# Side-chain replacements in a minibinder against TraD

The target was conjugal transfer protein TraD from Phyllobacteriaceae.

Target sequence: MLDLGKLRARERSLLQRKAKLETDLARLRAREKAAARKDDTRRKIVLGAVVLAAVEAGDVPADSVRRLVRKHAAERDKKLFVGTPFAVADGATESAPPDAPETAMQE

Starting binder sequence: SSARAEQIRALRRLLRYYTRLFQQYVDDSAADDDGDDDDEEYRETKAAYNSGSRRLRNAIRAAQ

All structures and binding outcomes described here were predicted by computation, and none was measured experimentally.

1. Y25E + L56V underperformed its parent, the starting design, by a wide margin in silico. Tyr25 in the binder's first helix had rested against target Lys38, Arg42 and Ile45, while Leu56 in the second helix had met target Leu52. The mutant could not be placed reliably. Exchanging a ring for a carboxylate and shortening the leucine plausibly removed nonpolar surface at both sites.

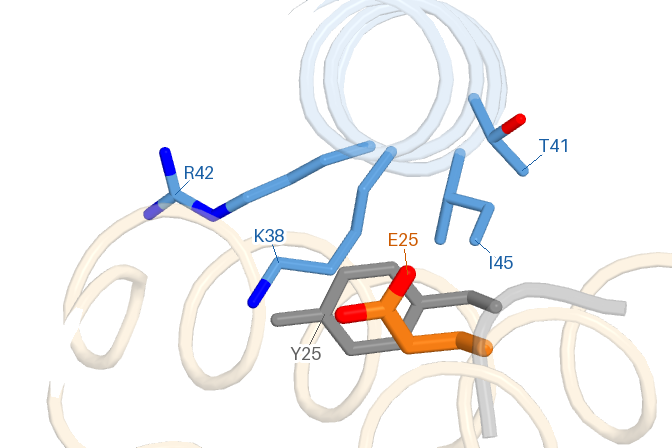
Y25E laid onto the parent's pose, with the old side chain in gray, the new one in orange and target Lys38, Thr41, Arg42 and Ile45 in blue. Only one of the repeated predictions is pictured each time, with dashes for its possible hydrogen bonds; the text counts only contacts that most of the models share.

2. Y17T + Y18N also fell far short of the parent in silico. Binder Tyr17 had lain against target Leu80, and its neighbor Tyr18 had covered Ile45 and hydrogen-bonded to the target backbone at Ile45 and Ala49. No dependable complex emerged, perhaps because small polar side chains could not cover this hydrophobic stretch.

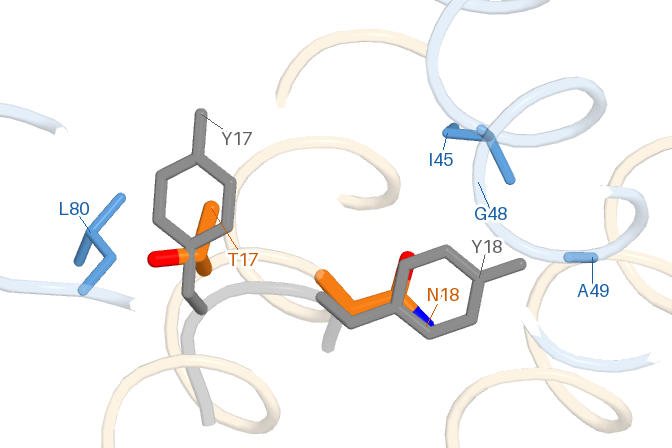
Y17T + Y18N near target Ile45, Gly48, Ala49 and Leu80.

3. The mutant D28N + E44Y underperformed in silico. Binder Asn28 still touched target Lys38 but lacked the aspartate's salt bridge to Arg37. On the second helix, Tyr44 only grazed target Val46, where the glutamate had paired with Arg42. Binder Thr45 lost its hydrogen bond to that arginine, although Glu41 gained a salt bridge to it. Removing acids from beside this basic surface may have been costly, but neither replacement was tested alone.

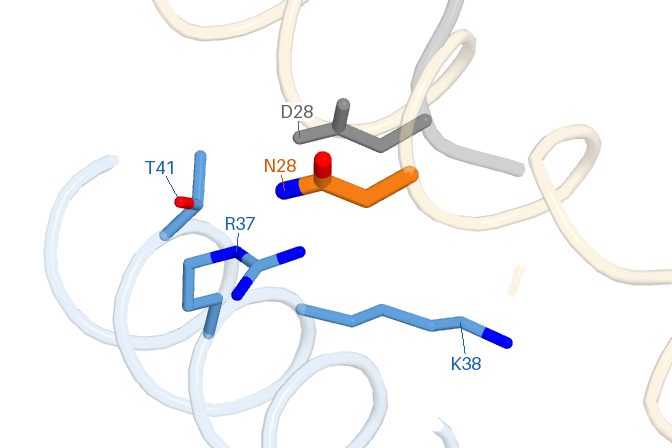
D28N beside target Arg37, Lys38 and Thr41.

4. D39R outperformed the parent in silico and was carried forward. Neither aspartate nor arginine at this position in the binder's second helix made a steady contact with the target, so the contacts did not explain the gain. An indirect effect on the binder's acid-rich middle segment was one possibility.

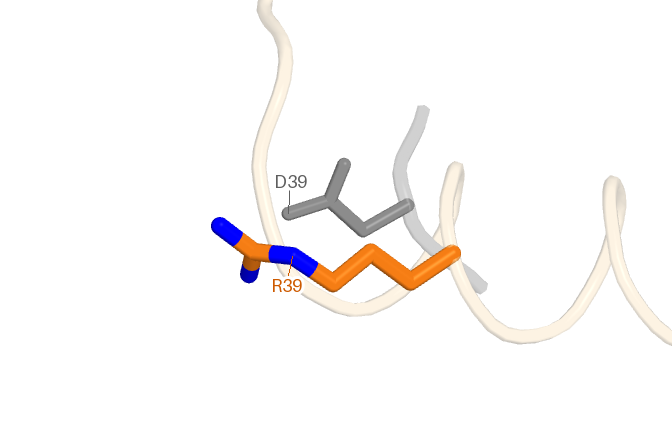
D39R, with no target residue near enough to be drawn.

5. With Y17A, the design underperformed its new parent in silico. Binder Ala17 still met target Leu80, and Gln7 gained a contact with Gly83. A methyl group offers a leucine much less surface than an aromatic ring does, which probably accounted for the decline.

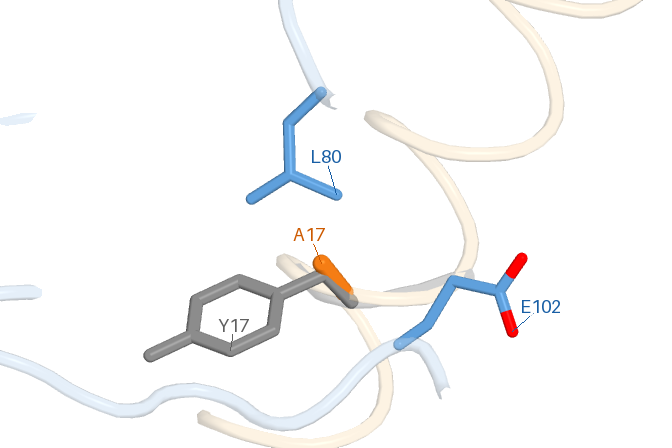
Y17A with target Leu80 and Glu102, the parent laid onto the mutant's pose.

6. Y18F + F22Y + E44M underperformed severely in silico. In the parent, binder Tyr18 and Phe22 both lay against target Ile45, with Tyr18 also hydrogen-bonded to its backbone, and Glu44 paired with Arg42. The mutant's position on the target was uncertain. It lacked the hydroxyl at 18 and the charge at 44, and had a new hydroxyl beside a hydrophobic contact. Any of these could have contributed.

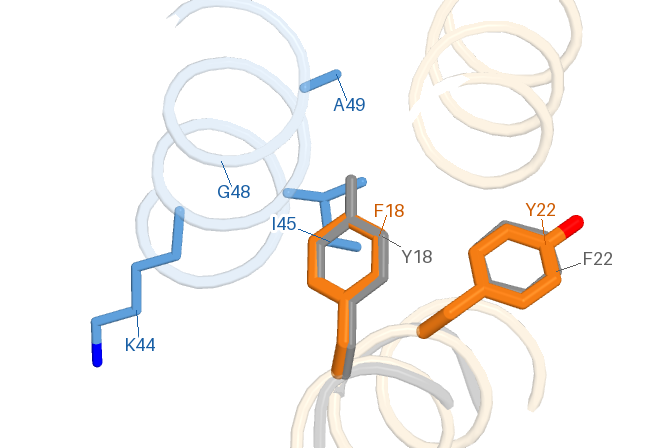
Y18F + F22Y laid onto the parent's pose, near target Lys44, Ile45, Gly48 and Ala49.

7. L11H + D32V outperformed the parent by a large margin in silico, and both replacements were kept. Binder residue 11 shifted its contact along the target's loop from Pro85 to Thr84. At the end of the first helix, Val32 gave up the aspartate's salt bridge to target Lys38, settled against Ala34 and Ala35, and hydrogen-bonded through its own backbone to Arg31. A compact nonpolar group seemed well suited to those alanines, but its contribution could not be separated from the histidine's.

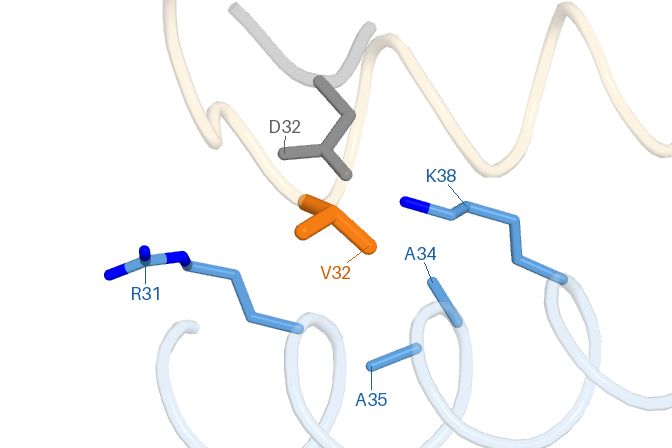
D32V among target Arg31, Ala34, Ala35 and Lys38.

8. A10N + L14Y + E41A underperformed in silico. Binder Asn10 hydrogen-bonded to the backbone of target Val82, whereas the alanine had touched Gly83. Tyr14 retained target Phe81 but exchanged Leu80 for Pro85. Nearby, binder His11 moved from Thr84 to Pro85, and Arg13 lost its hydrogen bond to the Val82 backbone. Ala41 shed the glutamate's unfavorable proximity to target Asp39, but also its salt bridge to Lys38 and most of its contact with Arg42. Either the rearranged loop contacts or the missing acid could have outweighed the gains.

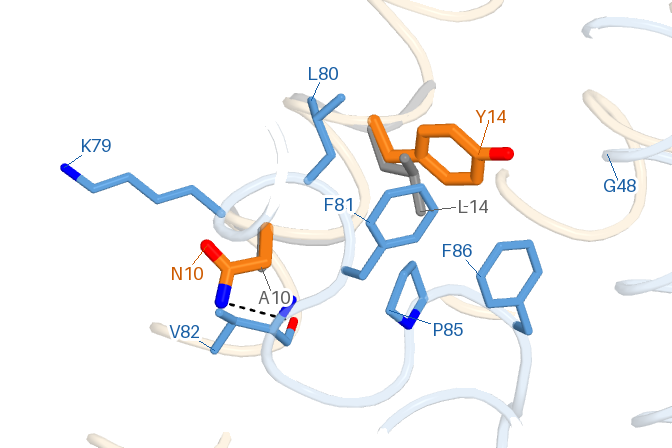
A10N + L14Y near target Leu80, Phe81, Val82 and Pro85, the parent laid onto the mutant's pose.

9. Q7A performed on a par with the parent in silico and was not retained. Both glutamine and alanine at this first-helix position only brushed target Gly83, consistent with a peripheral role. A new contact between binder Ser29 and target Lys38 brought no evident benefit.

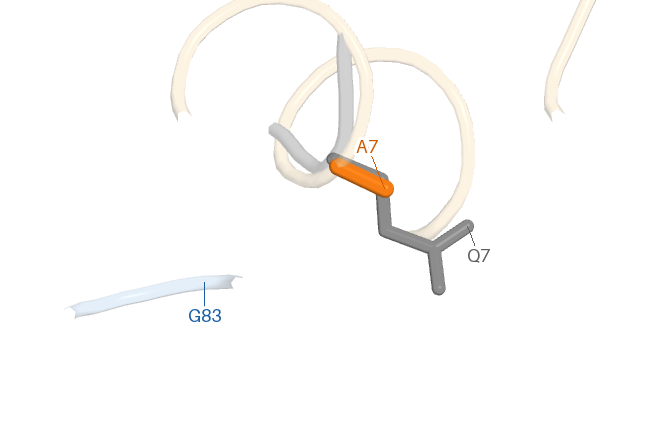
Q7A next to target Gly83.

10. H11Y + A31I made no appreciable difference in silico, and the parent stood. Binder Tyr11 rested on target Thr84 as the histidine had, suggesting that either ring could serve. Ile31 reached target Arg31 and Ala34 more fully than the alanine had, without improving this mutant.

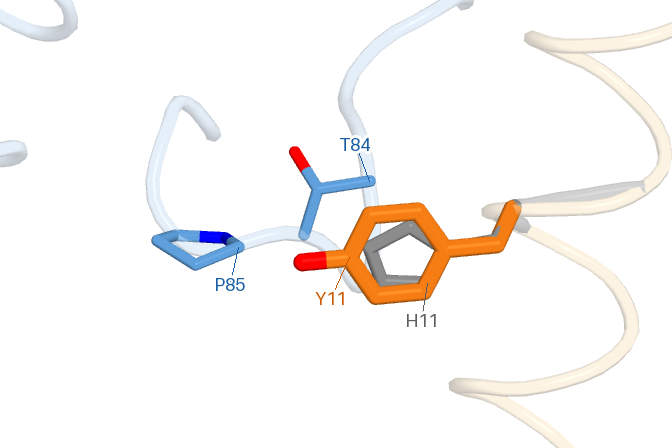
H11Y with target Thr84 and Pro85, the parent laid onto the mutant's pose.

11. Y17F + D38E + A48T underperformed the parent in silico. Each replacement preserved its target partner: Phe17 met Leu80, Glu38 formed a salt bridge with Lys38, and Thr48 touched Val46. Elsewhere, binder Val32 lost its backbone hydrogen bond to target Arg31, while Leu21 gained contact with Lys44. These small shifts did not single out a cause.

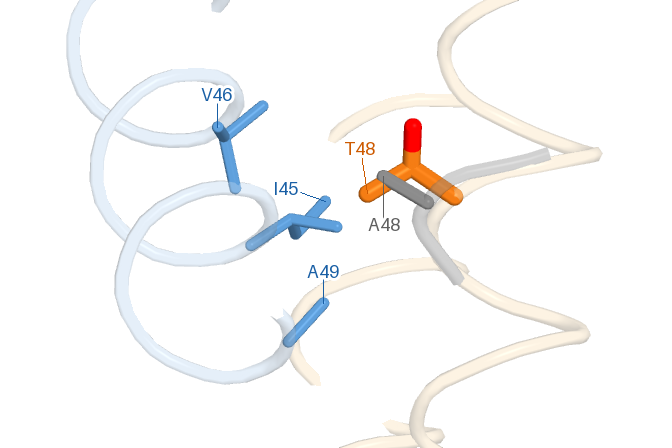
A48T beside target Ile45, Val46 and Ala49.

12. The mutant F22W + Y25F + S29R roughly matched the parent in silico and was set aside. Binder Trp22 stayed on target Ile45, while Phe25 kept Lys38 and Arg42 but no longer reached Thr41 or Ile45. Arg29 lay more closely against Lys38 than the serine had, and binder Asp38 lost its salt bridge to that lysine. Aromatic surface at 22 and 25 thus seemed more important than the exact ring.

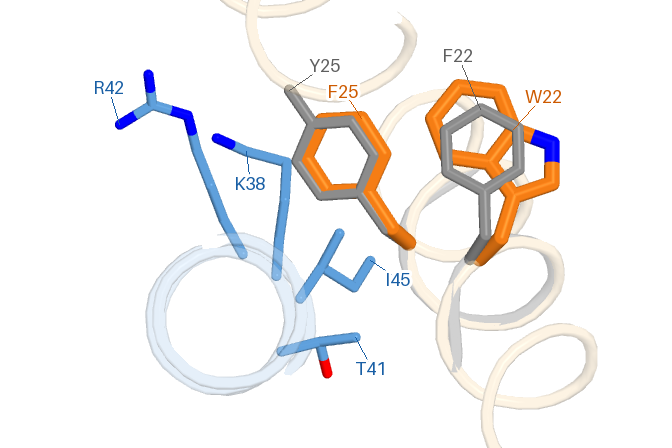
F22W + Y25F against target Lys38, Thr41, Arg42 and Ile45.

13. R13Q + L21G underperformed heavily in silico. Binder Arg13 had hydrogen-bonded to the target backbone at Leu80 and Val82, and Leu21 had fitted against Thr41 and Ile45. The mutant yielded no trustworthy binding arrangement. Glutamine has less reach than arginine, and a mid-helix glycine both removes the side chain and tends to weaken the helix, so either could have been responsible.

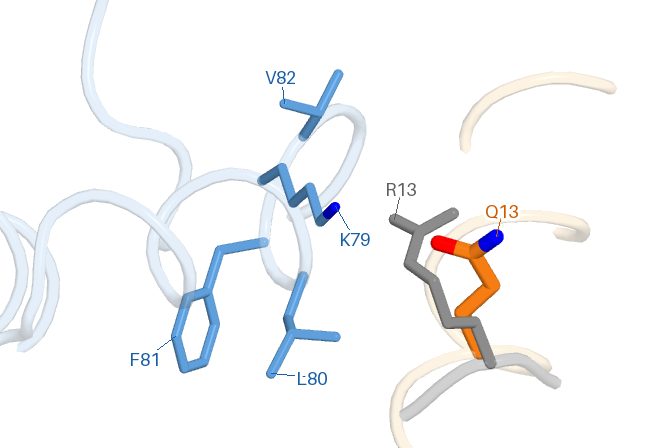
R13Q near target Lys79, Leu80, Phe81 and Val82.

14. D28E + A48F came out level with the parent in silico and was not adopted. Binder Glu28 still lay along target Arg37 and Lys38, but lost the Ala34 contact and traded the Arg37 salt bridge for a hydrogen bond to Thr41. Phe48 extended the alanine's contact with target Val46 to Ala49. Binder Arg13, Leu21 and Gln24 also gained contacts. The Arg37 salt bridge therefore appeared dispensable in this setting, and position 48 had room for a ring.

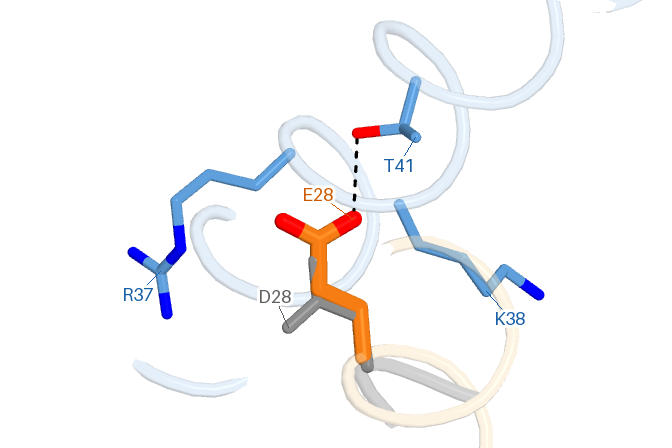
D28E with target Arg37, Lys38 and Thr41, the parent laid onto the mutant's pose.

15. E6R + A10G + A31I outperformed the parent in silico and took its place. Binder Arg6, like the glutamate, scarcely reached target Gly83. Gly10 exchanged the alanine's firmer contact with Gly83 for light contacts with Leu80, Val82, Gly83 and Thr84. Ile31 again met target Arg31 and Ala34, and binder Ser29 gained contact with Lys38. Since A31I had brought no gain alongside H11Y, a closer approach to the loop or the charge reversal at 6 may have helped, though neither was isolated.

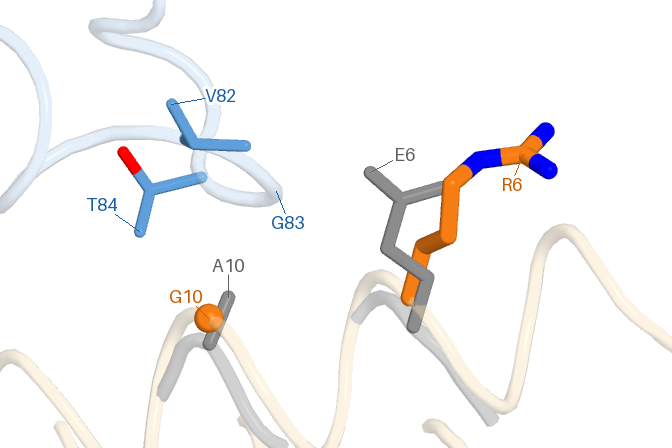
E6R + A10G beside target Val82, Gly83 and Thr84.

16. G10L + L21Q dropped far below the new parent in silico. Binder Leu10 pressed on target Val82 instead of skimming the loop, and Leu14 lost its contact with Phe81. Gln21 only grazed target Thr41, Lys44 and Ile45, where the leucine had sat firmly on Thr41 and Ile45, although binder Tyr25 picked up Thr41. Bulk at 10 may have displaced the loop, and a polar amide at 21 probably suited Ile45 poorly.

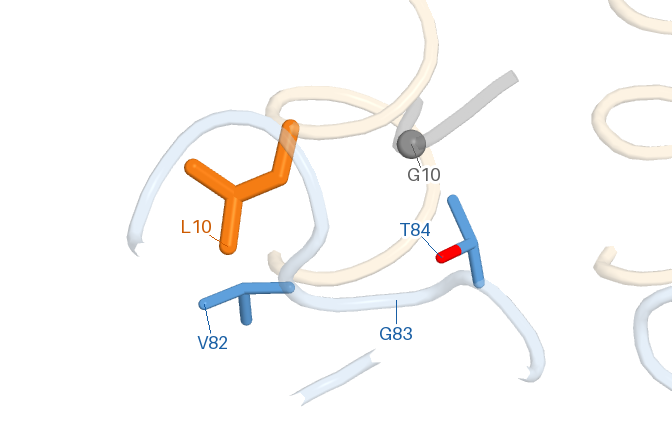
G10L near target Val82, Gly83 and Thr84.

17. L21M performed about as well as the parent in silico, so leucine was kept. The binder's methionine maintained contact with target Ile45 and exchanged Thr41 for Lys44. Taken with the glycine and glutamine mutants, this suggested that the position needed a sizable hydrophobic side chain, with some freedom of shape.

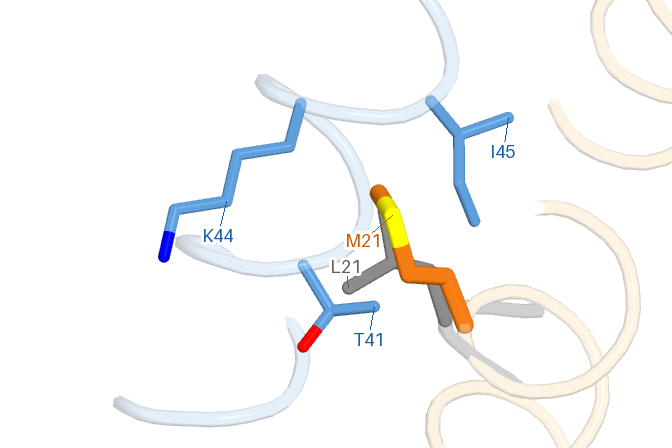
L21M among target Thr41, Lys44 and Ile45.

18. Y49W left performance in silico essentially unchanged and was not carried forward. Either ring at this position in the binder's second helix made only glancing contact with target Ile45. Target Lys38 gained a salt bridge with binder Asp33 and lost its contact with Ser29, with no apparent net effect.

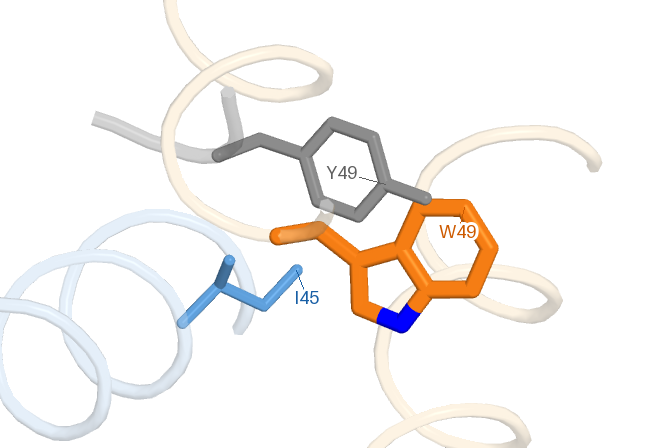
Y49W near target Ile45.

The best design was mutant 15, which carried E6R + A10G + L11H + A31I + D32V + D39R. It far outperformed the starting design in silico, and its interface was predicted with confidence.

Final binder sequence: SSARARQIRGHRRLLRYYTRLFQQYVDDSAIVDDGDDDREEYRETKAAYNSGSRRLRNAIRAAQ

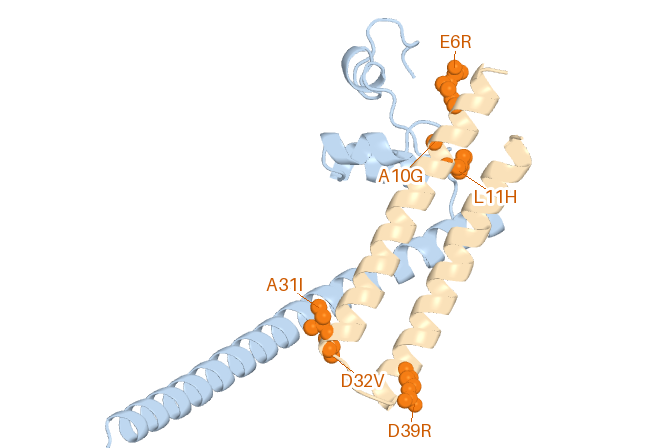
The final complex, with the target in pale blue, the binder in pale orange and the side chains that differ from the start as orange spheres.

Overall, the predictions favored a hydrophobic first-helix face covering target Ile45, Leu80 and Phe81. This meant leucine at binder position 14, tyrosines at 17 and 18, leucine or methionine at 21, and aromatic rings at 22 and 25. Tyr18 also hydrogen-bonded to the target backbone. Along the target's loop, the favored designs had a very small residue at binder position 10, a ring at 11, and Arg13 to reach the backbone. At the helix's other end, they placed nonpolar side chains at 31 and 32 against target Arg31, Ala34 and Ala35.

Around target Arg37, Lys38 and Arg42, the predictions favored retaining acids at binder positions 28, 38, 41 and 44, although not every salt bridge was essential. Binder Thr45 added a hydrogen bond to target Arg42, Arg55 paired with Glu56, and Leu56 covered Leu52. Arginine was preferred over aspartate at binder position 39 despite making no steady contact.

The changes to avoid, as far as these mostly combined replacements showed, were small or strongly polar side chains at 17, 18, 21 and 25, larger ones at 10, and loss of the acids facing Arg42. Additional contacts at the margins did not by themselves improve predicted binding.